User: How does a small helical binder hold a surface that mixes exposed backbone, nonpolar patches and charged side chains? The target is a haloacid dehalogenase domain protein hydrolase.

Target sequence: MIEISIPGYRSLILENLVLDFNGTLAFDGKLANTTGKIINELAGVLKVYILTADTFGTVALECAGIQAEVVIIDQENGGSDKAAFVEKIGASRTVAVGNGVNDVAMLSRAALGIAVLGPEGCAGQALAQADIAVKNIDEGLSLLLNPKRITATLRR

Starting binder: QYDIDLAIARFNKLLETGKLSEENVEYFFSRAREWLEEDGASDEEFERLKRIKAESFERWRAIQAALQ

Structure prediction before any mutation:
Amino acid sequence: MIEISIPGYRSLILENLVLDFNGTLAFDGKLANTTGKIINELAGVLKVYILTADTFGTVALECAGIQAEVVIIDQENGGSDKAAFVEKIGASRTVAVGNGVNDVAMLSRAALGIAVLGPEGCAGQALAQADIAVKNIDEGLSLLLNPKRITATLRR
Amino acid sequence: QYDIDLAIARFNKLLETGKLSEENVEYFFSRAREWLEEDGASDEEFERLKRIKAESFERWRAIQAALQ
């Protein structure tokens, strides 16, 4: 778990990391090796979940050496499925990371929401609902390894 | 770092489904090699990966033949 004390905001005890795959974690179906290494380091302190609509196993193959659980969501109800998953695993103990309109509910419900303004862009609604915005996924994940940066950003 | 043993175990489960294409198998080993290169893996680790790749393609061909 990761414990974050944020003066004037709240204290967070994070146990789960939920990552959207396309547009957030990976681009053109490929996950950068640097990103995978950071996830594996975080997996020592968080339970990591990767959300995808891919039923053919391609994402599972891409993530094979990464210490994360690949969770299949419904393409047609992706936004509600992502939010329901966050609720199921404990929204108050979850940090969620996304970039799209279908991440808005998940980012809003999670105890900490991170929007990624990556190569595919970030929906304005996702940005508005997130607690923190980052310029790339590796910087976003690195905040969780350096939680004093989260405190500094969110404190009053 | 990259967990090659976990990756191979998960790959083997997918391989046994019979759903992987030849391109999927090649892609997995190409990515695994890239991870080993970035981790500064030993020559022994690369040779192990090469052996596992050869064995995996033999298994893939056997599975494809059994499905036909």

Reply: It has to cover the nonpolar patches while replacing the water that polar groups lose. Here the binder's first helix lies along target residues A60 to Q67, and its second reaches N33, K37, L61 and E62. All structures and binding effects here are a model's predictions, not measurements.

User: Which binds more tightly, the R10K variant or the starting design?

Reply: The starting design, by prediction. In the binder's first helix, R10 hydrogen-bonds to the target backbone at A64, I66 and A68. Lysine still touches A64 but bonds only to I66, so losing those backbone bonds may be the cost.

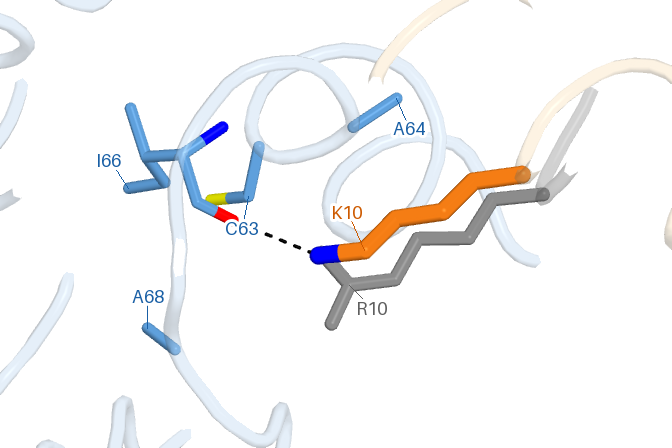
R10K near target C63, A64, I66 and A68, with the old side chain gray, the new one orange and target residues blue. These views use one predicted model apiece and draw its polar contacts as dashes; the description keeps to bonds found in a majority of the models.

User: What happens to affinity with R31Y?

Reply: Predicted affinity falls. From the second helix, R31 hydrogen-bonds to the target's L31 backbone and N33, and forms a salt bridge with E62. Tyrosine keeps the L31 bond but loses N33 and, being neutral, merely rests against E62, probably a poorer match.

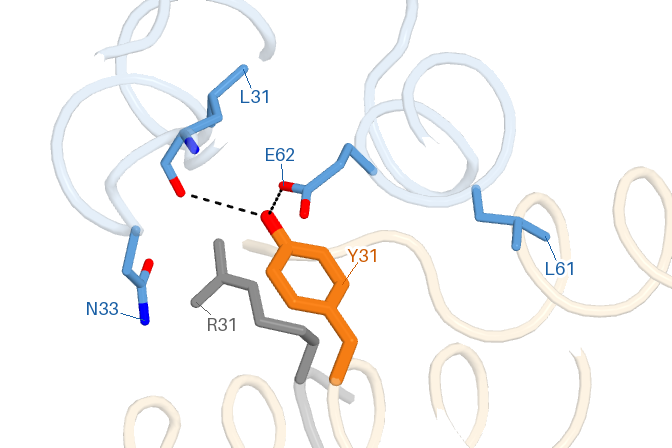
R31Y near target L31, N33, L61 and E62.

User: True or false: L14F+Y27H+E34N binds about as well as the starting design.

Reply: False; it is predicted to bind worse. F14 touches target A60 and L61 as leucine does. H27 keeps the hydrogen bond to E62 without tyrosine's packing, and position 34 still only grazes N33. Binder F11 replaces F28 against L61. No single mutation can be blamed.

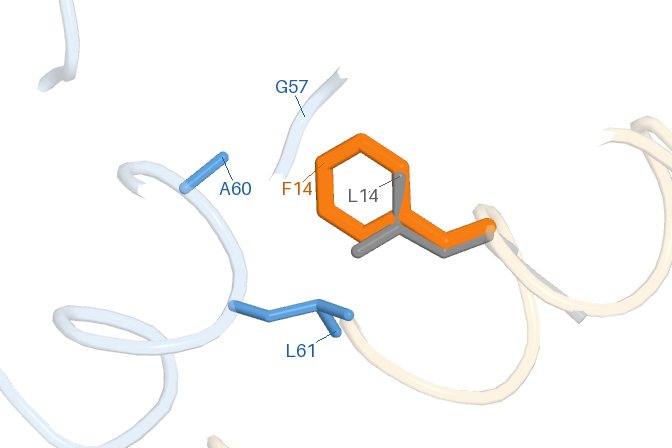
L14F near target G57, A60 and L61.

User: What does E38Q do to binding?

Reply: Nothing, as modelled. Glutamine touches and hydrogen-bonds to target N33 just as glutamate does, suggesting that this second-helix contact needs no charge. E38 stays.

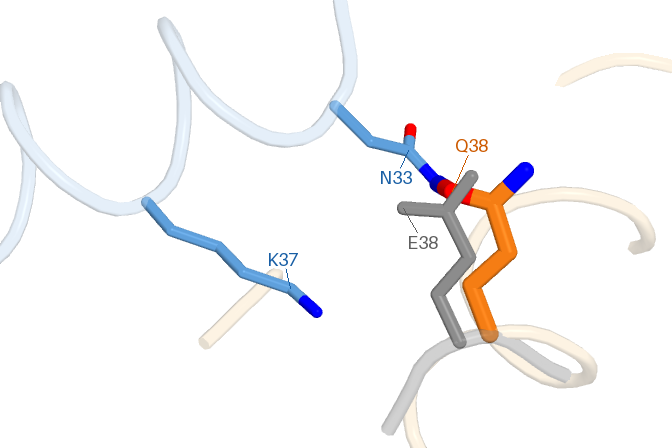
E38Q near target N33 and K37.

User: Could D3M cost the binder some grip?

Reply: No, the predicted grip tightens. Near the start of the first helix, D3 makes a backbone-to-backbone hydrogen bond with target G65, whereas methionine lies against that glycine. Binder Y27 gains T58 and L61, and D39 bonds to N33, although Q1 loses N40. Nonpolar cover, a slight repositioning or both may help. This becomes the best design so far.

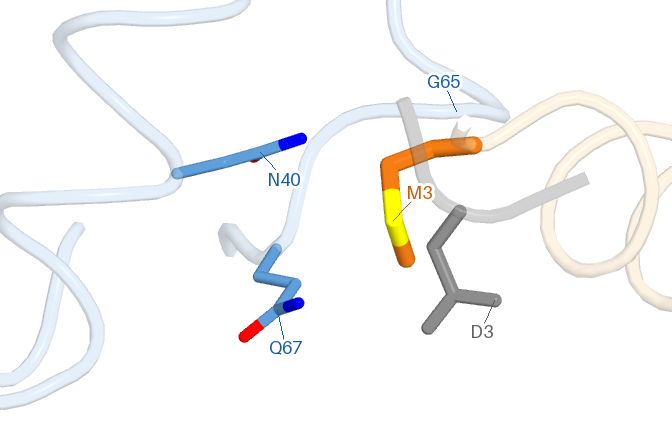
D3M near target N40, G65 and Q67.

User: Is binding preserved with M3D+L6T+R10K?

Reply: No, it is predicted to weaken. Aspartate gives up methionine's packing against target G65, and T6, like leucine, only brushes the target. K10 retains arginine's bonds to A64 and I66. Undoing D3M plausibly contributes, but the effects cannot be separated.

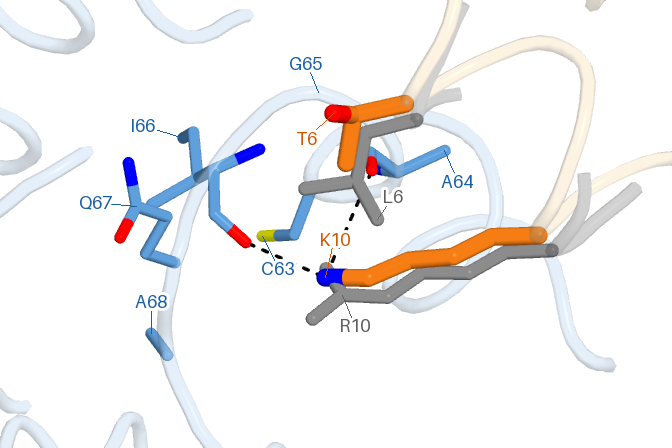
R10K and L6T near target C63 through A68.

User: Which binds more tightly, M3Q+L6I+R31W or the best design so far?

Reply: The best design so far, by a large predicted margin. The variant has no reliable placement, so its contacts are unknown. Tryptophan cannot reproduce R31's salt bridge with target E62, but the accompanying mutations may matter too.

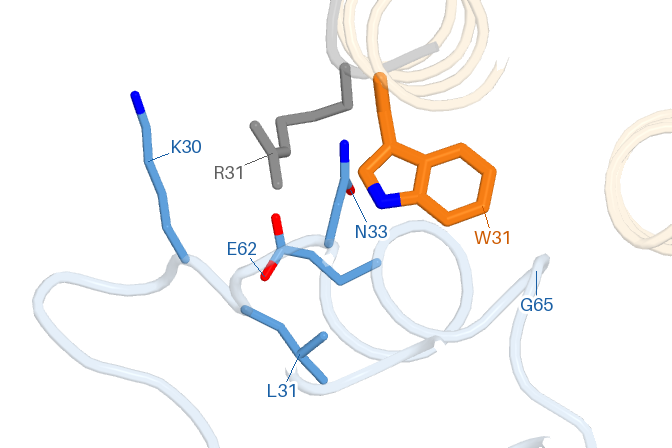
R31W near target K30, L31, N33, E62 and G65.

User: What happens to affinity with R10I?

Reply: Computed affinity falls sharply. Isoleucine still touches target A64, but its side chain cannot make arginine's hydrogen bonds to the A64 and I66 backbone. Binder L14 and F28 also lose L61. That exposed backbone seems to need a polar partner.

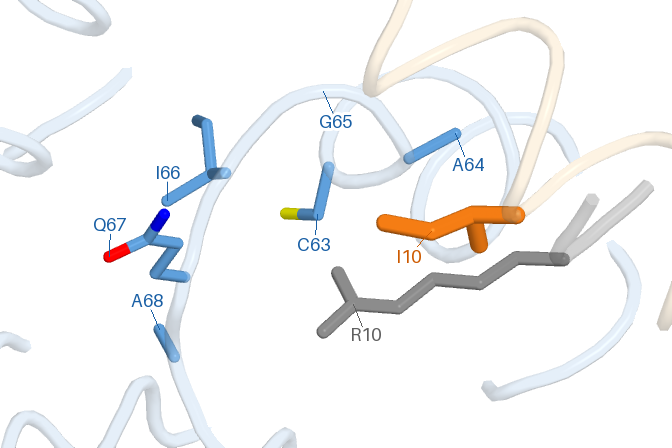
R10I near target C63 through A68.

User: True or false: M3I+R10E+F28D binds about as well as the best design so far.

Reply: False; it is predicted to bind far worse, with an uncertain position on the target. Glutamate cannot donate hydrogen bonds to backbone carbonyls, and aspartate puts a charge where F28 covers target L61. Either could hurt, as could branching at position 3.

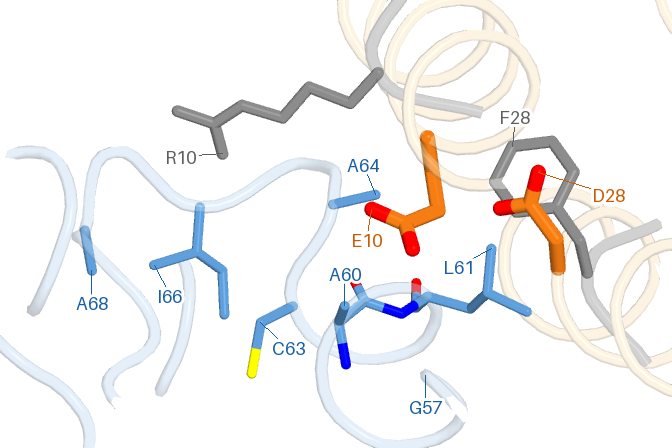
R10E and F28D, laid onto the earlier design's pose, near target G57, A60, L61, C63, A64, I66 and A68.

User: What does L14V do to binding?

Reply: Decline, and a steep one in the prediction. Valine still reaches target L61 from the first helix, but binder Y27 and F28 lose that residue, and Y27 also loses T58. The shorter, branched side chain may unsettle the whole nonpolar cluster.

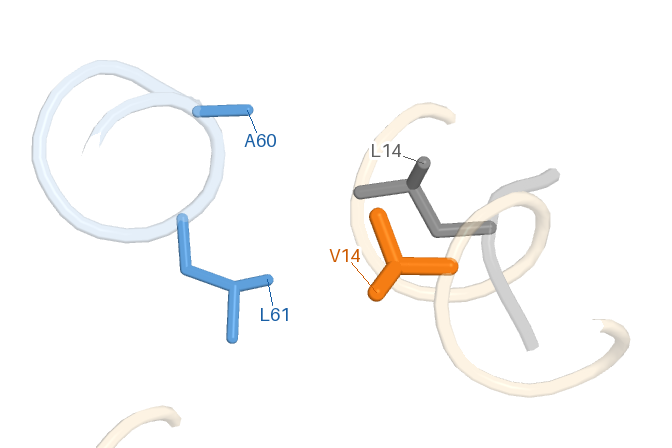
L14V near target A60 and L61.

User: Could R10N cost some grip?

Reply: No, the modelled grip tightens. Asparagine keeps the packing and backbone hydrogen bond at target A64 while giving up I66. Binder N24 gains L61, and W35 gains N33. A compact, well-placed donor may suit this spot better than a long charged one, so more bonds are not necessarily better. N10 joins M3 in the best design so far.

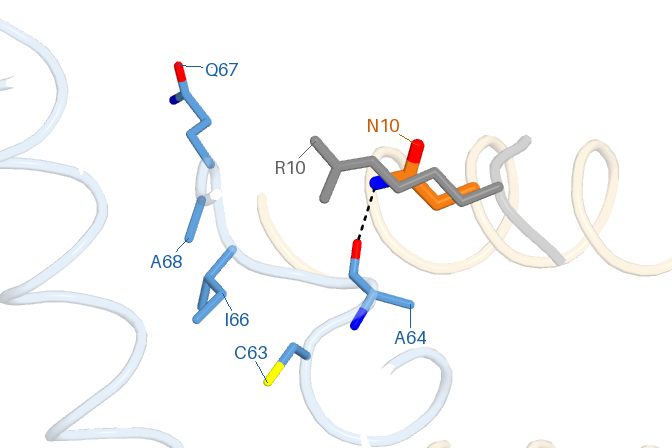
R10N near target C63, A64, I66, Q67 and A68.

User: Is binding preserved with Y2R+N24H+E44S?

Reply: Preserved and improved, the model predicts. In the second helix, N24 touches only target L61, while histidine's ring also covers F56 and G57. R2 loses tyrosine's hydrogen bond to Q67, and position 44, in the third helix, has no lasting contact either way. H24 is a plausible contributor but is never tried alone. All three carry forward.

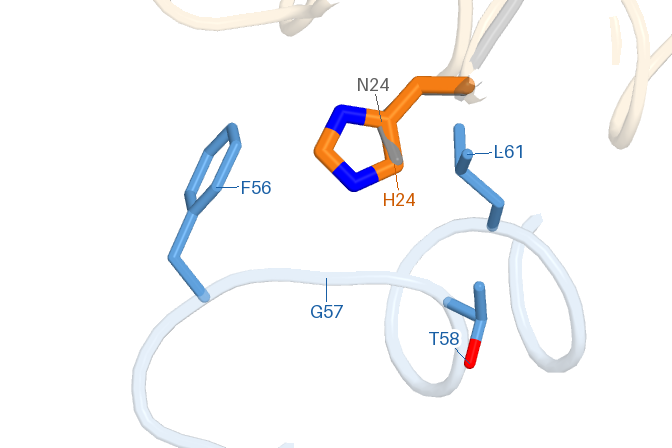
N24H near target F56, G57, T58 and L61.

User: Which binds more tightly, L20F or the best design so far?

Reply: The best design so far is predicted to. L20, in a binder loop, has no stable contact, whereas phenylalanine reaches target G57 and L61. Binder F11 also gains L61, but L14 and F28 lose it, so the new ring seems to displace useful packing.

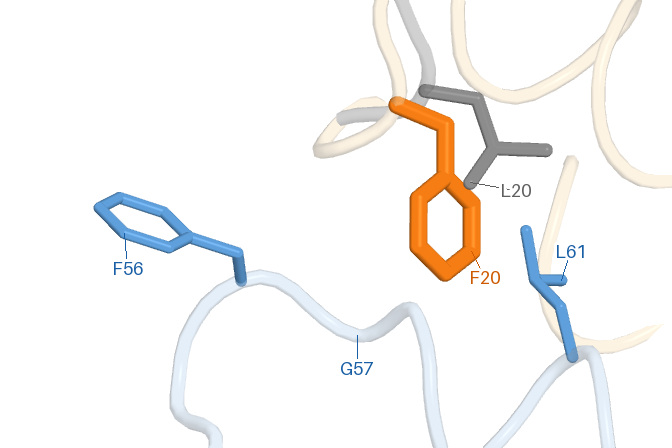
L20F near target F56, G57 and L61.

User: What happens to affinity with A7F?

Reply: It is expected to drop sharply. A7, in the first helix, sits against target A64. Phenylalanine adds G65 and a backbone bond to A64, yet binder Y27 loses T58 and L61, and W35 loses E62. The bulk probably pushes the second helix out of position.

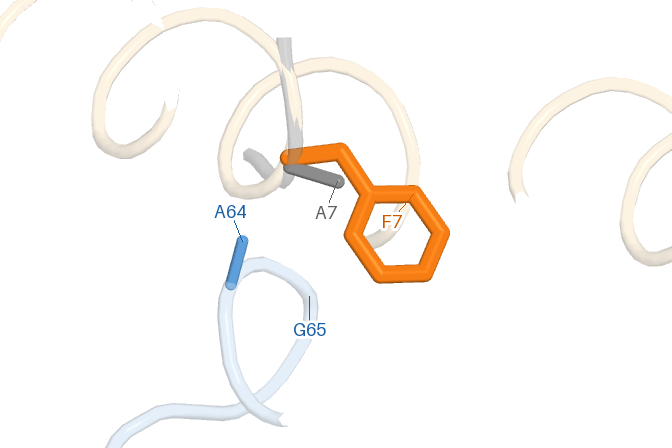
A7F near target A64 and G65.

User: True or false: L6Y binds about as well as the best design so far.

Reply: True, by prediction. Tyrosine keeps leucine's contacts with target G65 and I66 and adds Q67, while binder H24 loses F56. This first-helix position appears to have room for a ring without profiting from it, and L6 stays.

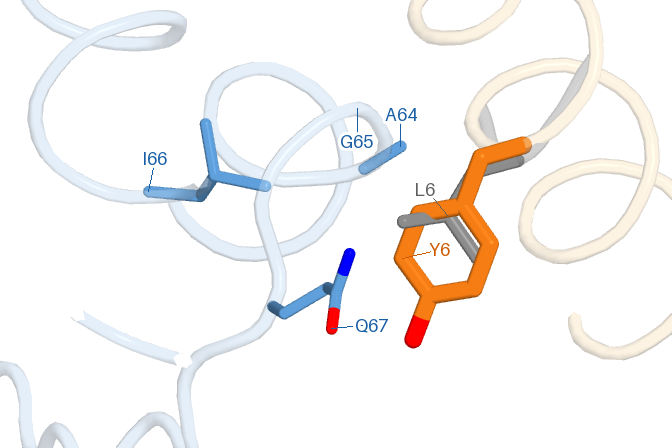
L6Y near target A64, G65, I66 and Q67.

User: What does R31K do to binding?

Reply: Decline, and the computed loss is large. Lysine keeps the salt bridge to target E62 but loses the L31 backbone bond and the K30 contact, while binder Y27 leaves T58 and L61. Tyrosine keeps the backbone bond and lysine the salt bridge, so arginine's advantage is probably that its broad tip makes both.

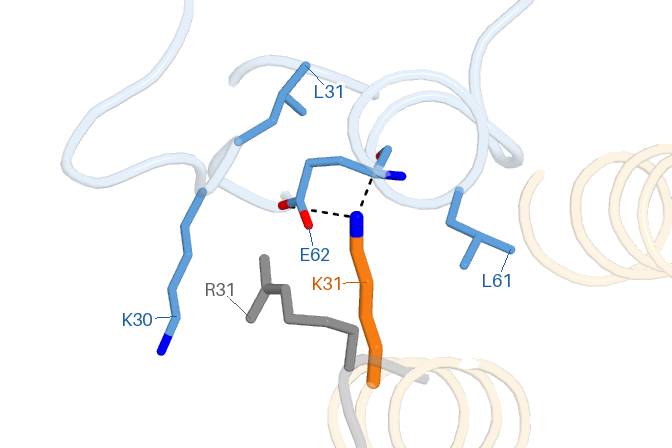
R31K near target K30, L31, L61 and E62.

User: Which design is best overall?

Reply: The one carrying Y2R+D3M+R10N+N24H+E44S. It is predicted to bind far better than the start, with a confidently modelled interface.

Final binder: QRMIDLAIANFNKLLETGKLSEEHVEYFFSRAREWLEEDGASDSEFERLKRIKAESFERWRAIQAALQ

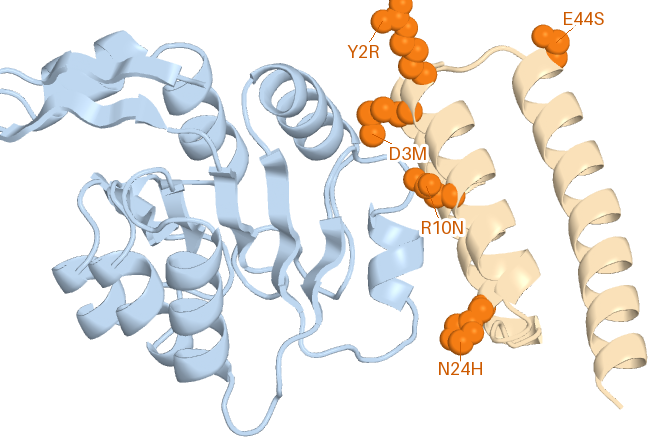
The final complex, with the target pale blue, the binder pale orange and side chains that differ from the start as orange spheres.

User: What does this target want from a binder?

Reply: The predictions favor close cover of target L61 by binder L14, Y27 and F28, probably extended toward F56 and G57 by H24. At target A64, they favor a small residue at position 7 and a compact hydrogen-bond donor, asparagine, at 10. Methionine beats aspartate at 3, ending up against target G36 and K37.

On the polar side, they favor arginine at 31, linking target E62 to the L31 backbone. Binder W35, E38 and D39 gather around target N33, and D39 also pairs with K37. Position 38 accepts glutamine, and position 6 accepts tyrosine.

They disfavor bulk at 7 or 20, valine at 14, lysine or isoleucine at 10, and the tested replacements for R31. Added contacts appear to help only when the existing packing around L61 survives.